# Side-chain requirements for a minibinder against a DUF7673 domain-containing protein

The largely helical site on this DUF7673 domain-containing protein mixes aliphatic and aromatic side chains with carboxylates, threonines and arginines. A binder must cover nonpolar surface while leaving the neighboring polar groups either a partner or access to water.

Target sequence: MEDRVRFALEKLLNVAHGDTGQSRRVANFLLAWWNADVHGGFDLTDLADLDPEICEDIVTVFTFIAREETLSYPDAYKPEIVQIIRRWRPHVEID

Starting minibinder, 91 residues: NNSSAERAEERGRAERLIGIAERMARRVDDELRSGEIPDVPEARRYRRLGKSFLSQARRAQRLGQYQAAMQLAAQAVSNFLLALILKNPNQ

Predicted complex (target, then binder):
């Protein structure tokens, strides 16, 4: 994973650990990547409710996912993803 | 949706999504110039379609058609994303 993409992903992970509406929308994006069948998809109109820098990071990560063709998941960040699931999808694993 | 507060909120959301589509249009232009995406007919077509939807979104916004502006801006975003995901054949 290129440094530019890794930095964007780490910023998004940090946002998703917050407790705001933007945190929730970024979590929706990351969890759609992780497992959309379980956690749901990401609505592109939600970009209207995100800061411009966050939108840029989402586009950077999205482009990486699509360009790598081989199914690439952020396995190195699994602990962070699990915490995001607990926060924004508590009924999936803990409920 | 028949309150003025609800219409102002819709206007604001549509304006922000149009702004995002405009930033993505610039990113597509920059990546075509740098060679990050291939300068092929498919990339140029997605760029043109995205700019066409963006123009339509701006017109709808000026006319107070905020739901239409949102949908047109989302179509612009979708076309710009399609351009941005194209692979350079040398990669």
């Amino acid at each position: 994973m290129e440094d530019r993409v890794r930095f964007a992903l780490e910023k998004l992970l940090n946002v998703a650990h917050g407790d705001t509406g933007q945190s929730r929308r970024v979590a929706n994006f990351l969890l759609a990547w992780w497992n959309a069948d379980v956690h749901g998809g990401f609505d592109l109109t939600d970009l209207a409710d995100l800061d411009p820098e966050i939108c840029e990071d989402i586009v950077t990560v999205f482009t990486f996912i699509a360009r790598e063709e081989t199914l690439s998941y952020p396995d190195a960040y699994k602990p962070e993803i699990v915490q995001i699931i607990r926060r924004w999808r508590p009924h999936v694993e803990i409920d | 949706n028949n309150s003025s507060a609800e219409r102002a909120e819709e206007r604001g959301r549509a304006e922000r999504l149009i702004g995002i589509a405009e930033r993505m249009a610039r990113r597509v232009d920059d990546e075509l110039r740098s060679g990050e995406i291939p300068d092929v007919p498919e990339a140029r077509r997605y760029r043109r379609l995205g700019k066409s939807f963006l123009s339509q979104a701006r017109r709808a916004q000026r006319l107070g058609q905020y739901q239409a502006a949102m949908q047109l801006a989302a179509q612009a975003v979708s076309n710009f994303l399609l351009a941005l995901i194209l692979k350079n054949p040398n990669q």

All structures and outcomes are computed rather than measured, with differences in binding reflecting how a structure prediction model rates each interface. Each mutant is compared with the parent sequence, meaning the best design up to that point. Changes are always in the binder, which meets the target mainly through helices 1 and 3.

## Helix 1 and its neighboring contacts

I20V, in helix 1, gives a large predicted gain. Isoleucine lies against target L47 and C55; valine keeps only L47, while binder L17 picks up target A48. The smaller side chain may let the helix settle more comfortably. V20 enters the parent sequence.

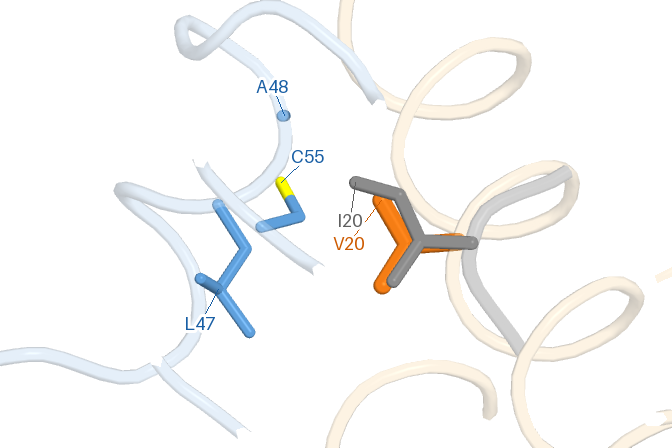
I20V near target L47, A48 and C55, with the old side chain in gray, the new one in orange and target residues in blue. Here and below, any dashes link polar atoms that lie close in one sampled model; the discussion ignores those that don't recur across predictions.

R27Y with L84I is disfavored by the calculation. In helix 1, R27 pairs with target E56, hydrogen-bonds to T60 and rests on V59, whereas tyrosine finds no lasting partner. In helix 3, position 84 trades a backbone hydrogen bond to target R67 for packing against T63. The lost polar contacts are a plausible cause, though the two changes cannot be separated.

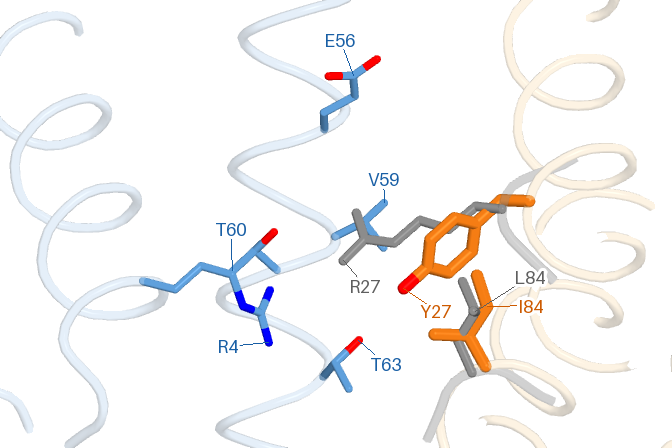
R27Y and L84I with target R4, E56, V59, T60 and T63.

R13N is predicted to destabilize the complex greatly. This helix 1 arginine forms a salt bridge with target D49 and a hydrogen bond to the T45 backbone. Asparagine only grazes target A48 and D49, probably lacking the reach and charge to replace it.

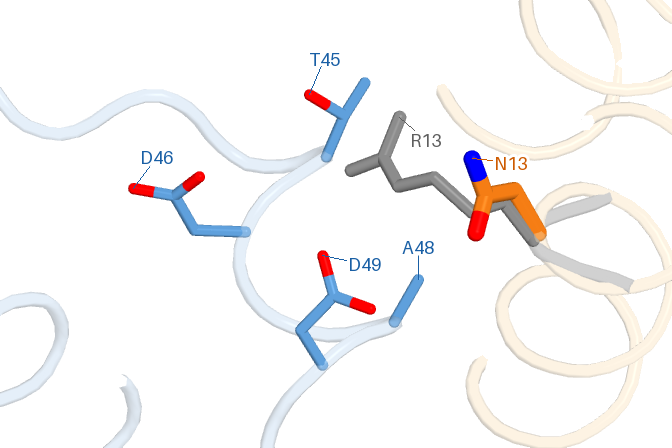
R13N beside target T45, D46, A48 and D49.

Combining R13N with E36Q also comes out far behind in the prediction. Position 13 loses the same interactions, and loop residue 36, previously in marginal contact with target R4 and R67, has no stable contact. R13N alone is enough to account for a large predicted loss.

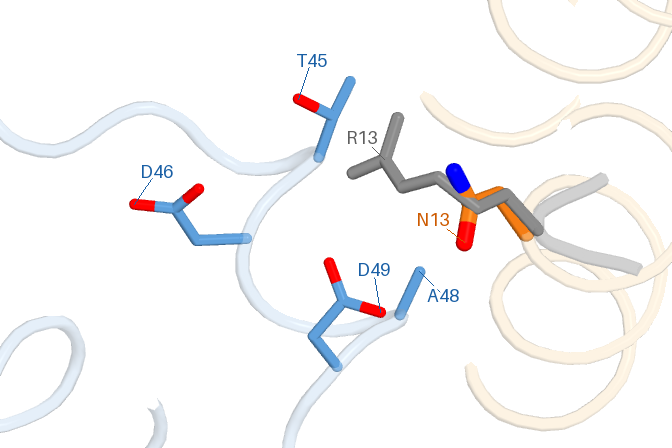
The R13N change of the R13N/E36Q mutant, with target T45, A48 and D49.

## Helix 3 and the middle of helix 1

M70F with I85A, both in helix 3, yields a predicted gain. Phenylalanine sits against target T45 as methionine does, while alanine keeps target F62 but gives up A66. Elsewhere, binder R27 adds packing against target T60, and binder L81 leaves target V59. Neither change can be credited separately, and both are carried forward.

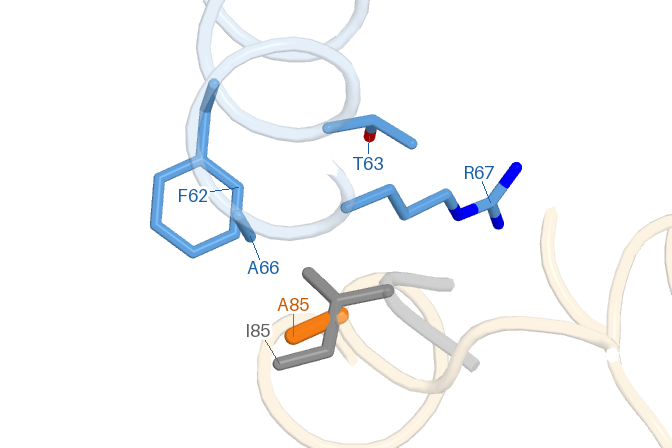
I85A facing target F62, T63, A66 and R67.

The calculation disfavors R23I, in helix 1. Arginine lies against target P52 and forms a salt bridge with E56. Isoleucine still touches that glutamate but cannot offset its charge, which likely contributes to the loss.

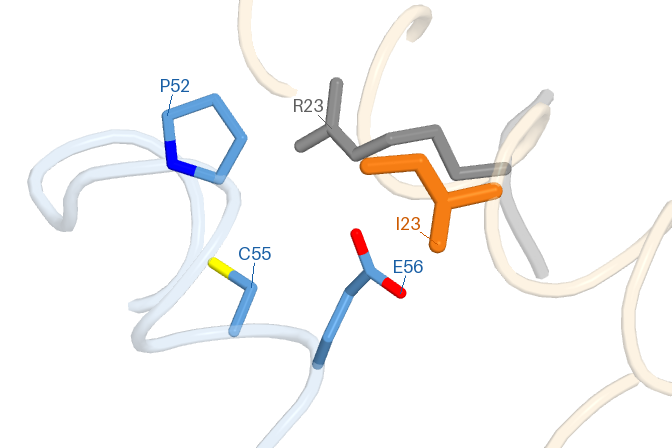
R23I near target P52, C55 and E56.

F70V produces a predicted loss. Both side chains contact target T45, but packing shifts elsewhere: binder L17, V77 and L81 gain contacts, while binder R23, R27 and A85 lose some. A larger residue here may help set the binder's seating, although the local contact does not explain the difference.

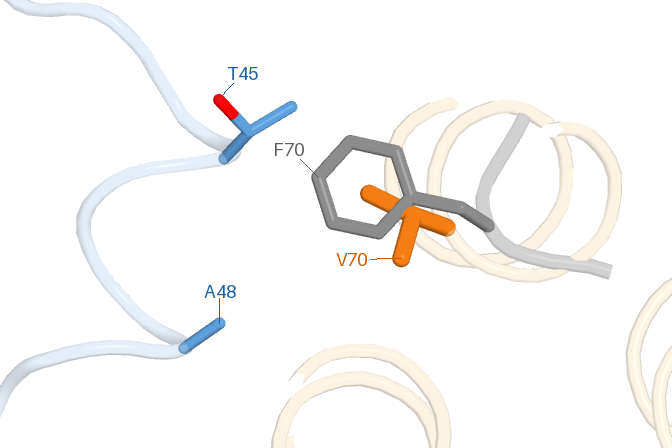
F70V with target T45 and A48.

## Helix 1 along the target's nonpolar and acidic surface

For L17W, the predicted loss is large. Leucine fits against target T45 and A48, whereas the tryptophan mutant cannot be placed reliably on the target. The indole ring is probably too bulky for this space.

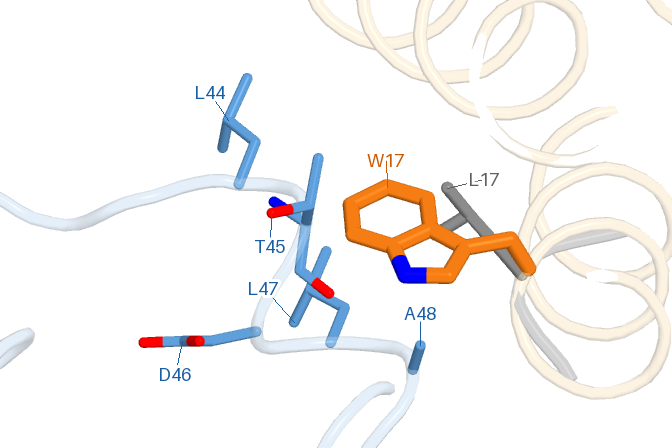
L17W overlaid on the parent's pose, with target L44, T45, L47 and A48.

R27E with A74T is strongly disfavored by the calculation. In the parent sequence, R27 engages target E56, V59 and T60, while A74 in helix 3 only brushes target T45. The mutant has no dependable binding geometry. Repulsion between the new glutamate and target E56 is a reasonable explanation, but A74T may contribute.

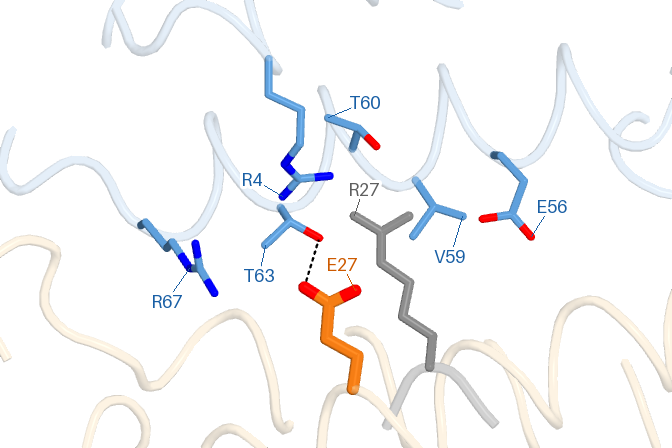
R27E among target R4, E56, V59 and T60.

R16H falls far behind in the prediction. Arginine pairs with target D49, lies against A48 and hydrogen-bonds to that alanine's backbone. With histidine, the binder's placement becomes uncertain. A shorter, mostly neutral side chain presumably cannot serve both the carboxylate and the backbone.

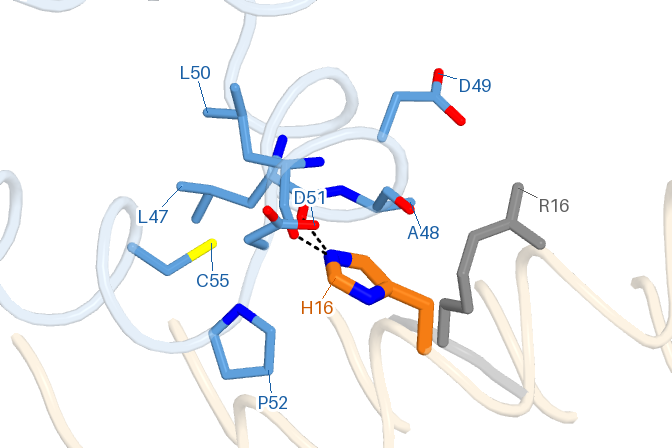
R16H near target L47, A48, D49 and P52.

V20I, which restores the starting residue, brings a large predicted loss. Isoleucine regains target C55 alongside L47, but binder R13 loses its hydrogen bond to target T45, and binder R23 and R27 lose packing against target P52 and T60. The extra methylene appears to displace the helix, so an added local contact need not improve the whole interface.

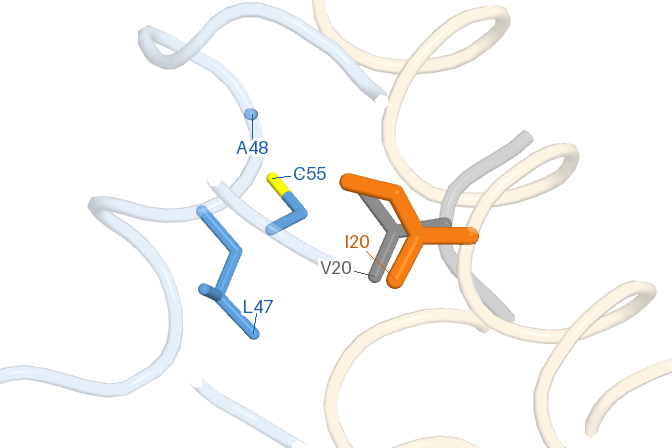
V20I beside target L47, A48 and C55.

L17Y is predicted to destabilize the complex severely. Leucine's packing against target T45 and A48 gives way to an ill-defined arrangement of the two chains. Together with the tryptophan mutant, this suggests little room for a large aromatic ring.

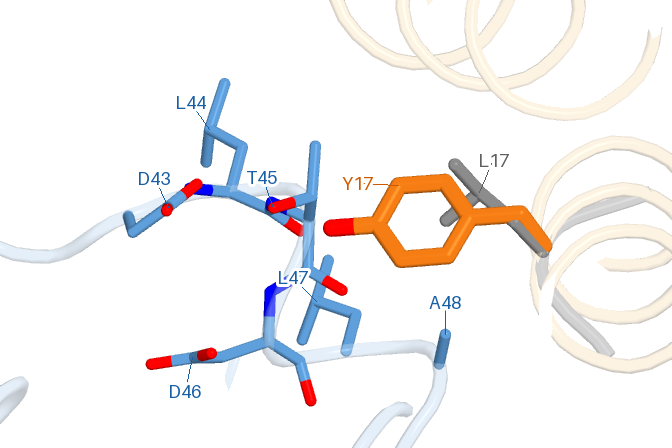
L17Y superimposed on the parent's pose, with target L44, T45, L47 and A48.

R13M with R23K gives a large predicted loss. The arginines pair with target D49 and E56, respectively, and the mutant has no trustworthy placement. Lysine retains a positive charge whereas methionine does not, so position 13 is the likelier cause, consistent with R13N.

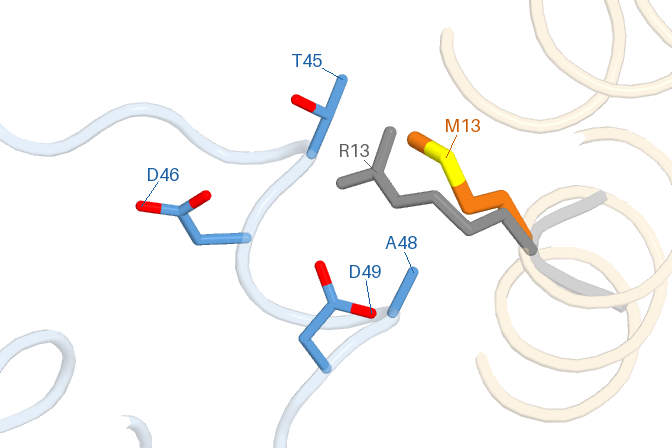
R13M laid onto the parent's pose, near target T45, A48 and D49.

R27M comes out behind in the prediction. Methionine only skims target V59, giving up the salt bridge to E56 and the hydrogen bonds to T60 and the E56 backbone. Removing a positive charge from beside target R4 apparently does not compensate.

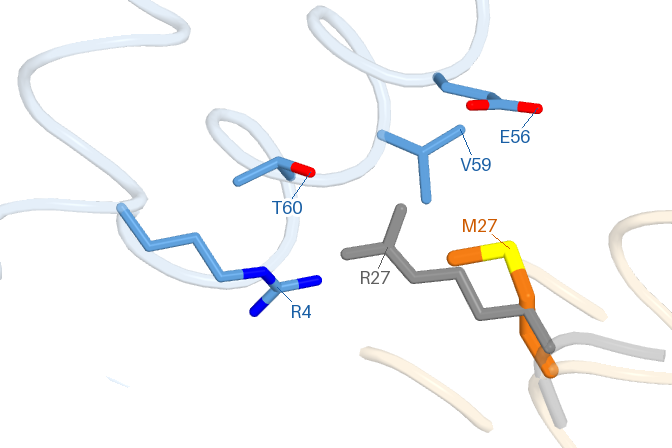
R27M with target R4, E56, V59 and T60.

The calculation strongly disfavors R13D with F70Y. Both parent residues contact target T45, and binder R13 also pairs with target D49; the mutant's contacts cannot be assigned with confidence. Aspartate would bring a like charge toward that carboxylate, a probable penalty that leaves the tyrosine's own effect unknown.

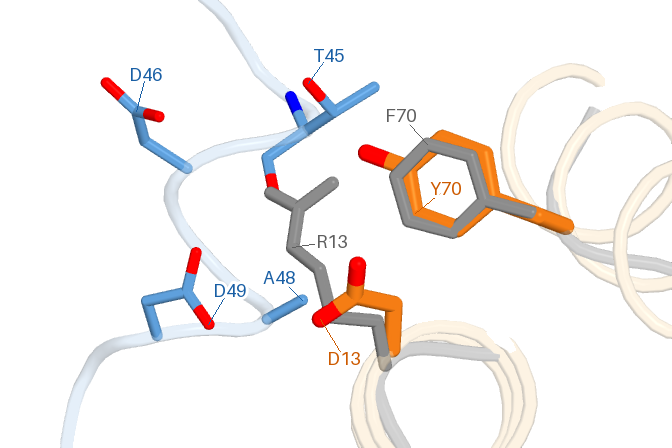
R13D and F70Y overlaid on the parent's pose, with target T45, D46, A48 and D49.

R27I leads to a large predicted loss. Like methionine, isoleucine forfeits the polar contacts with target E56 and T60 and scarcely reaches V59. Its shorter, β-branched shape may add to the cost, but the contacts do not show why it fares worse.

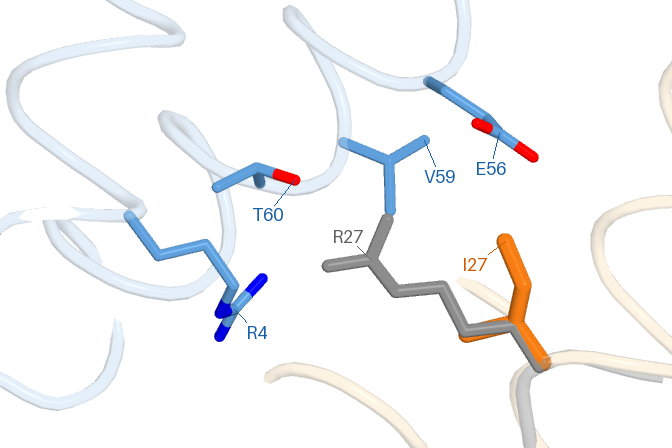
R27I near target R4, E56, V59 and T60.

M24I is predicted to stabilize the complex. Methionine makes only glancing contact with target L47 and V59. Isoleucine packs against target V59, and binder L81 regains contact with the same residue, suggesting a better-fitted nonpolar cluster between helices 1 and 3 and the target. I24 joins the parent sequence.

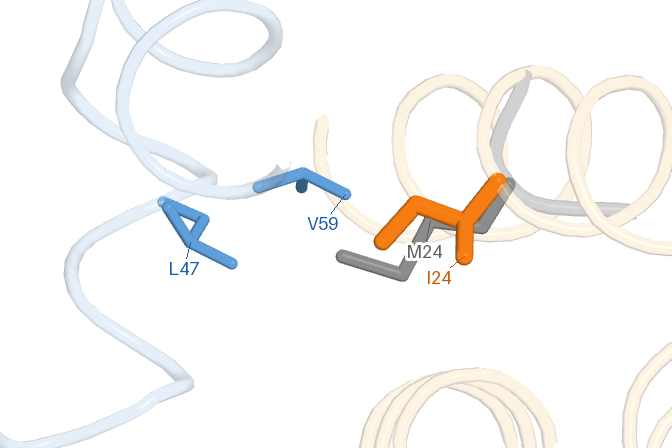
M24I beside target L47 and V59.

L17Q results in a predicted loss. Glutamine retains leucine's contact with target A48 but not with T45. Its flexible chain seems easier to accommodate than an aromatic ring, yet a polar amide is probably a poorer packing surface than leucine.

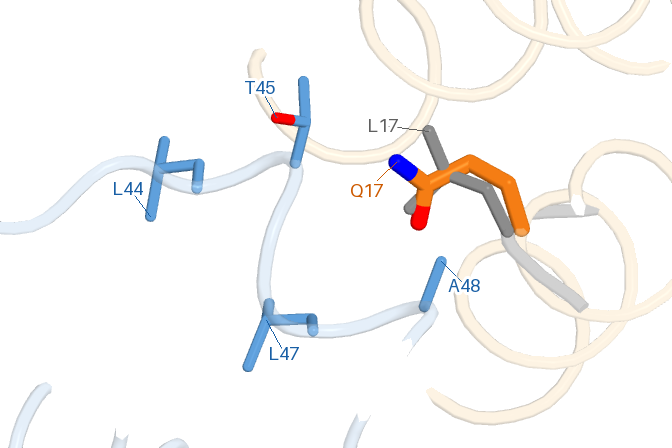
L17Q with target L44, T45, L47 and A48.

## The assembled interface

The best design of the series carries I20V, M24I, M70F and I85A. It comes out far ahead of the starting sequence in the prediction, and its interface is modelled with confidence.

Final sequence: NNSSAERAEERGRAERLIGVAERIARRVDDELRSGEIPDVPEARRYRRLGKSFLSQARRAQRLGQYQAAFQLAAQAVSNFLLALALKNPNQ

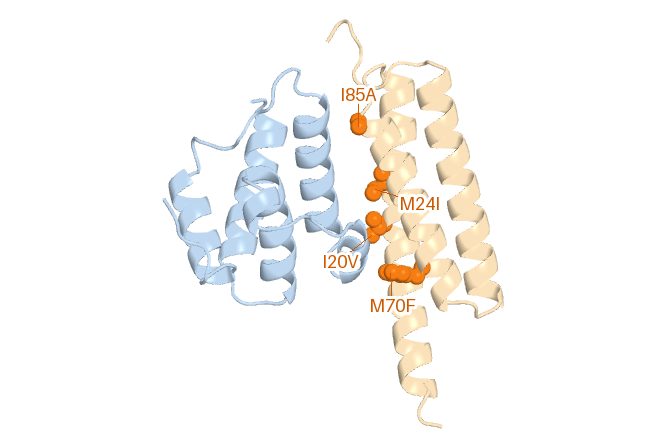
The final complex, with the target in pale blue, the binder in pale orange and side chains that differ from the start as orange spheres.

The predictions favor a binder that presents compact nonpolar side chains flanked by arginines. Binder R13 and R16 both pair with target D49, and R27 hydrogen-bonds to target T60 and the E56 backbone. Arginine is also preferred to isoleucine at binder position 23, against target P52. The salt bridges that binder R23 and R27 make with target E56 in earlier parents are absent from the final model, so reach and hydrogen bonding may matter there as well as charge.

Between the arginines, the calculation favors leucine at 17 against target T45 and A48, valine at 20 against target L47, and isoleucine at 24 against target V59. On helix 3, F70 and A85 are favored as a pair, with phenylalanine ahead of valine at 70. Binder L81 covers target L44, V59 and F62, and binder E31, L84 and K87 engage target R67, although no mutant tests these positions individually.

The predictions argue against large aromatic rings or glutamine at 17, even the modest extra bulk of isoleucine at 20, and neutral or acidic replacements for the arginines at 13, 16 and 27.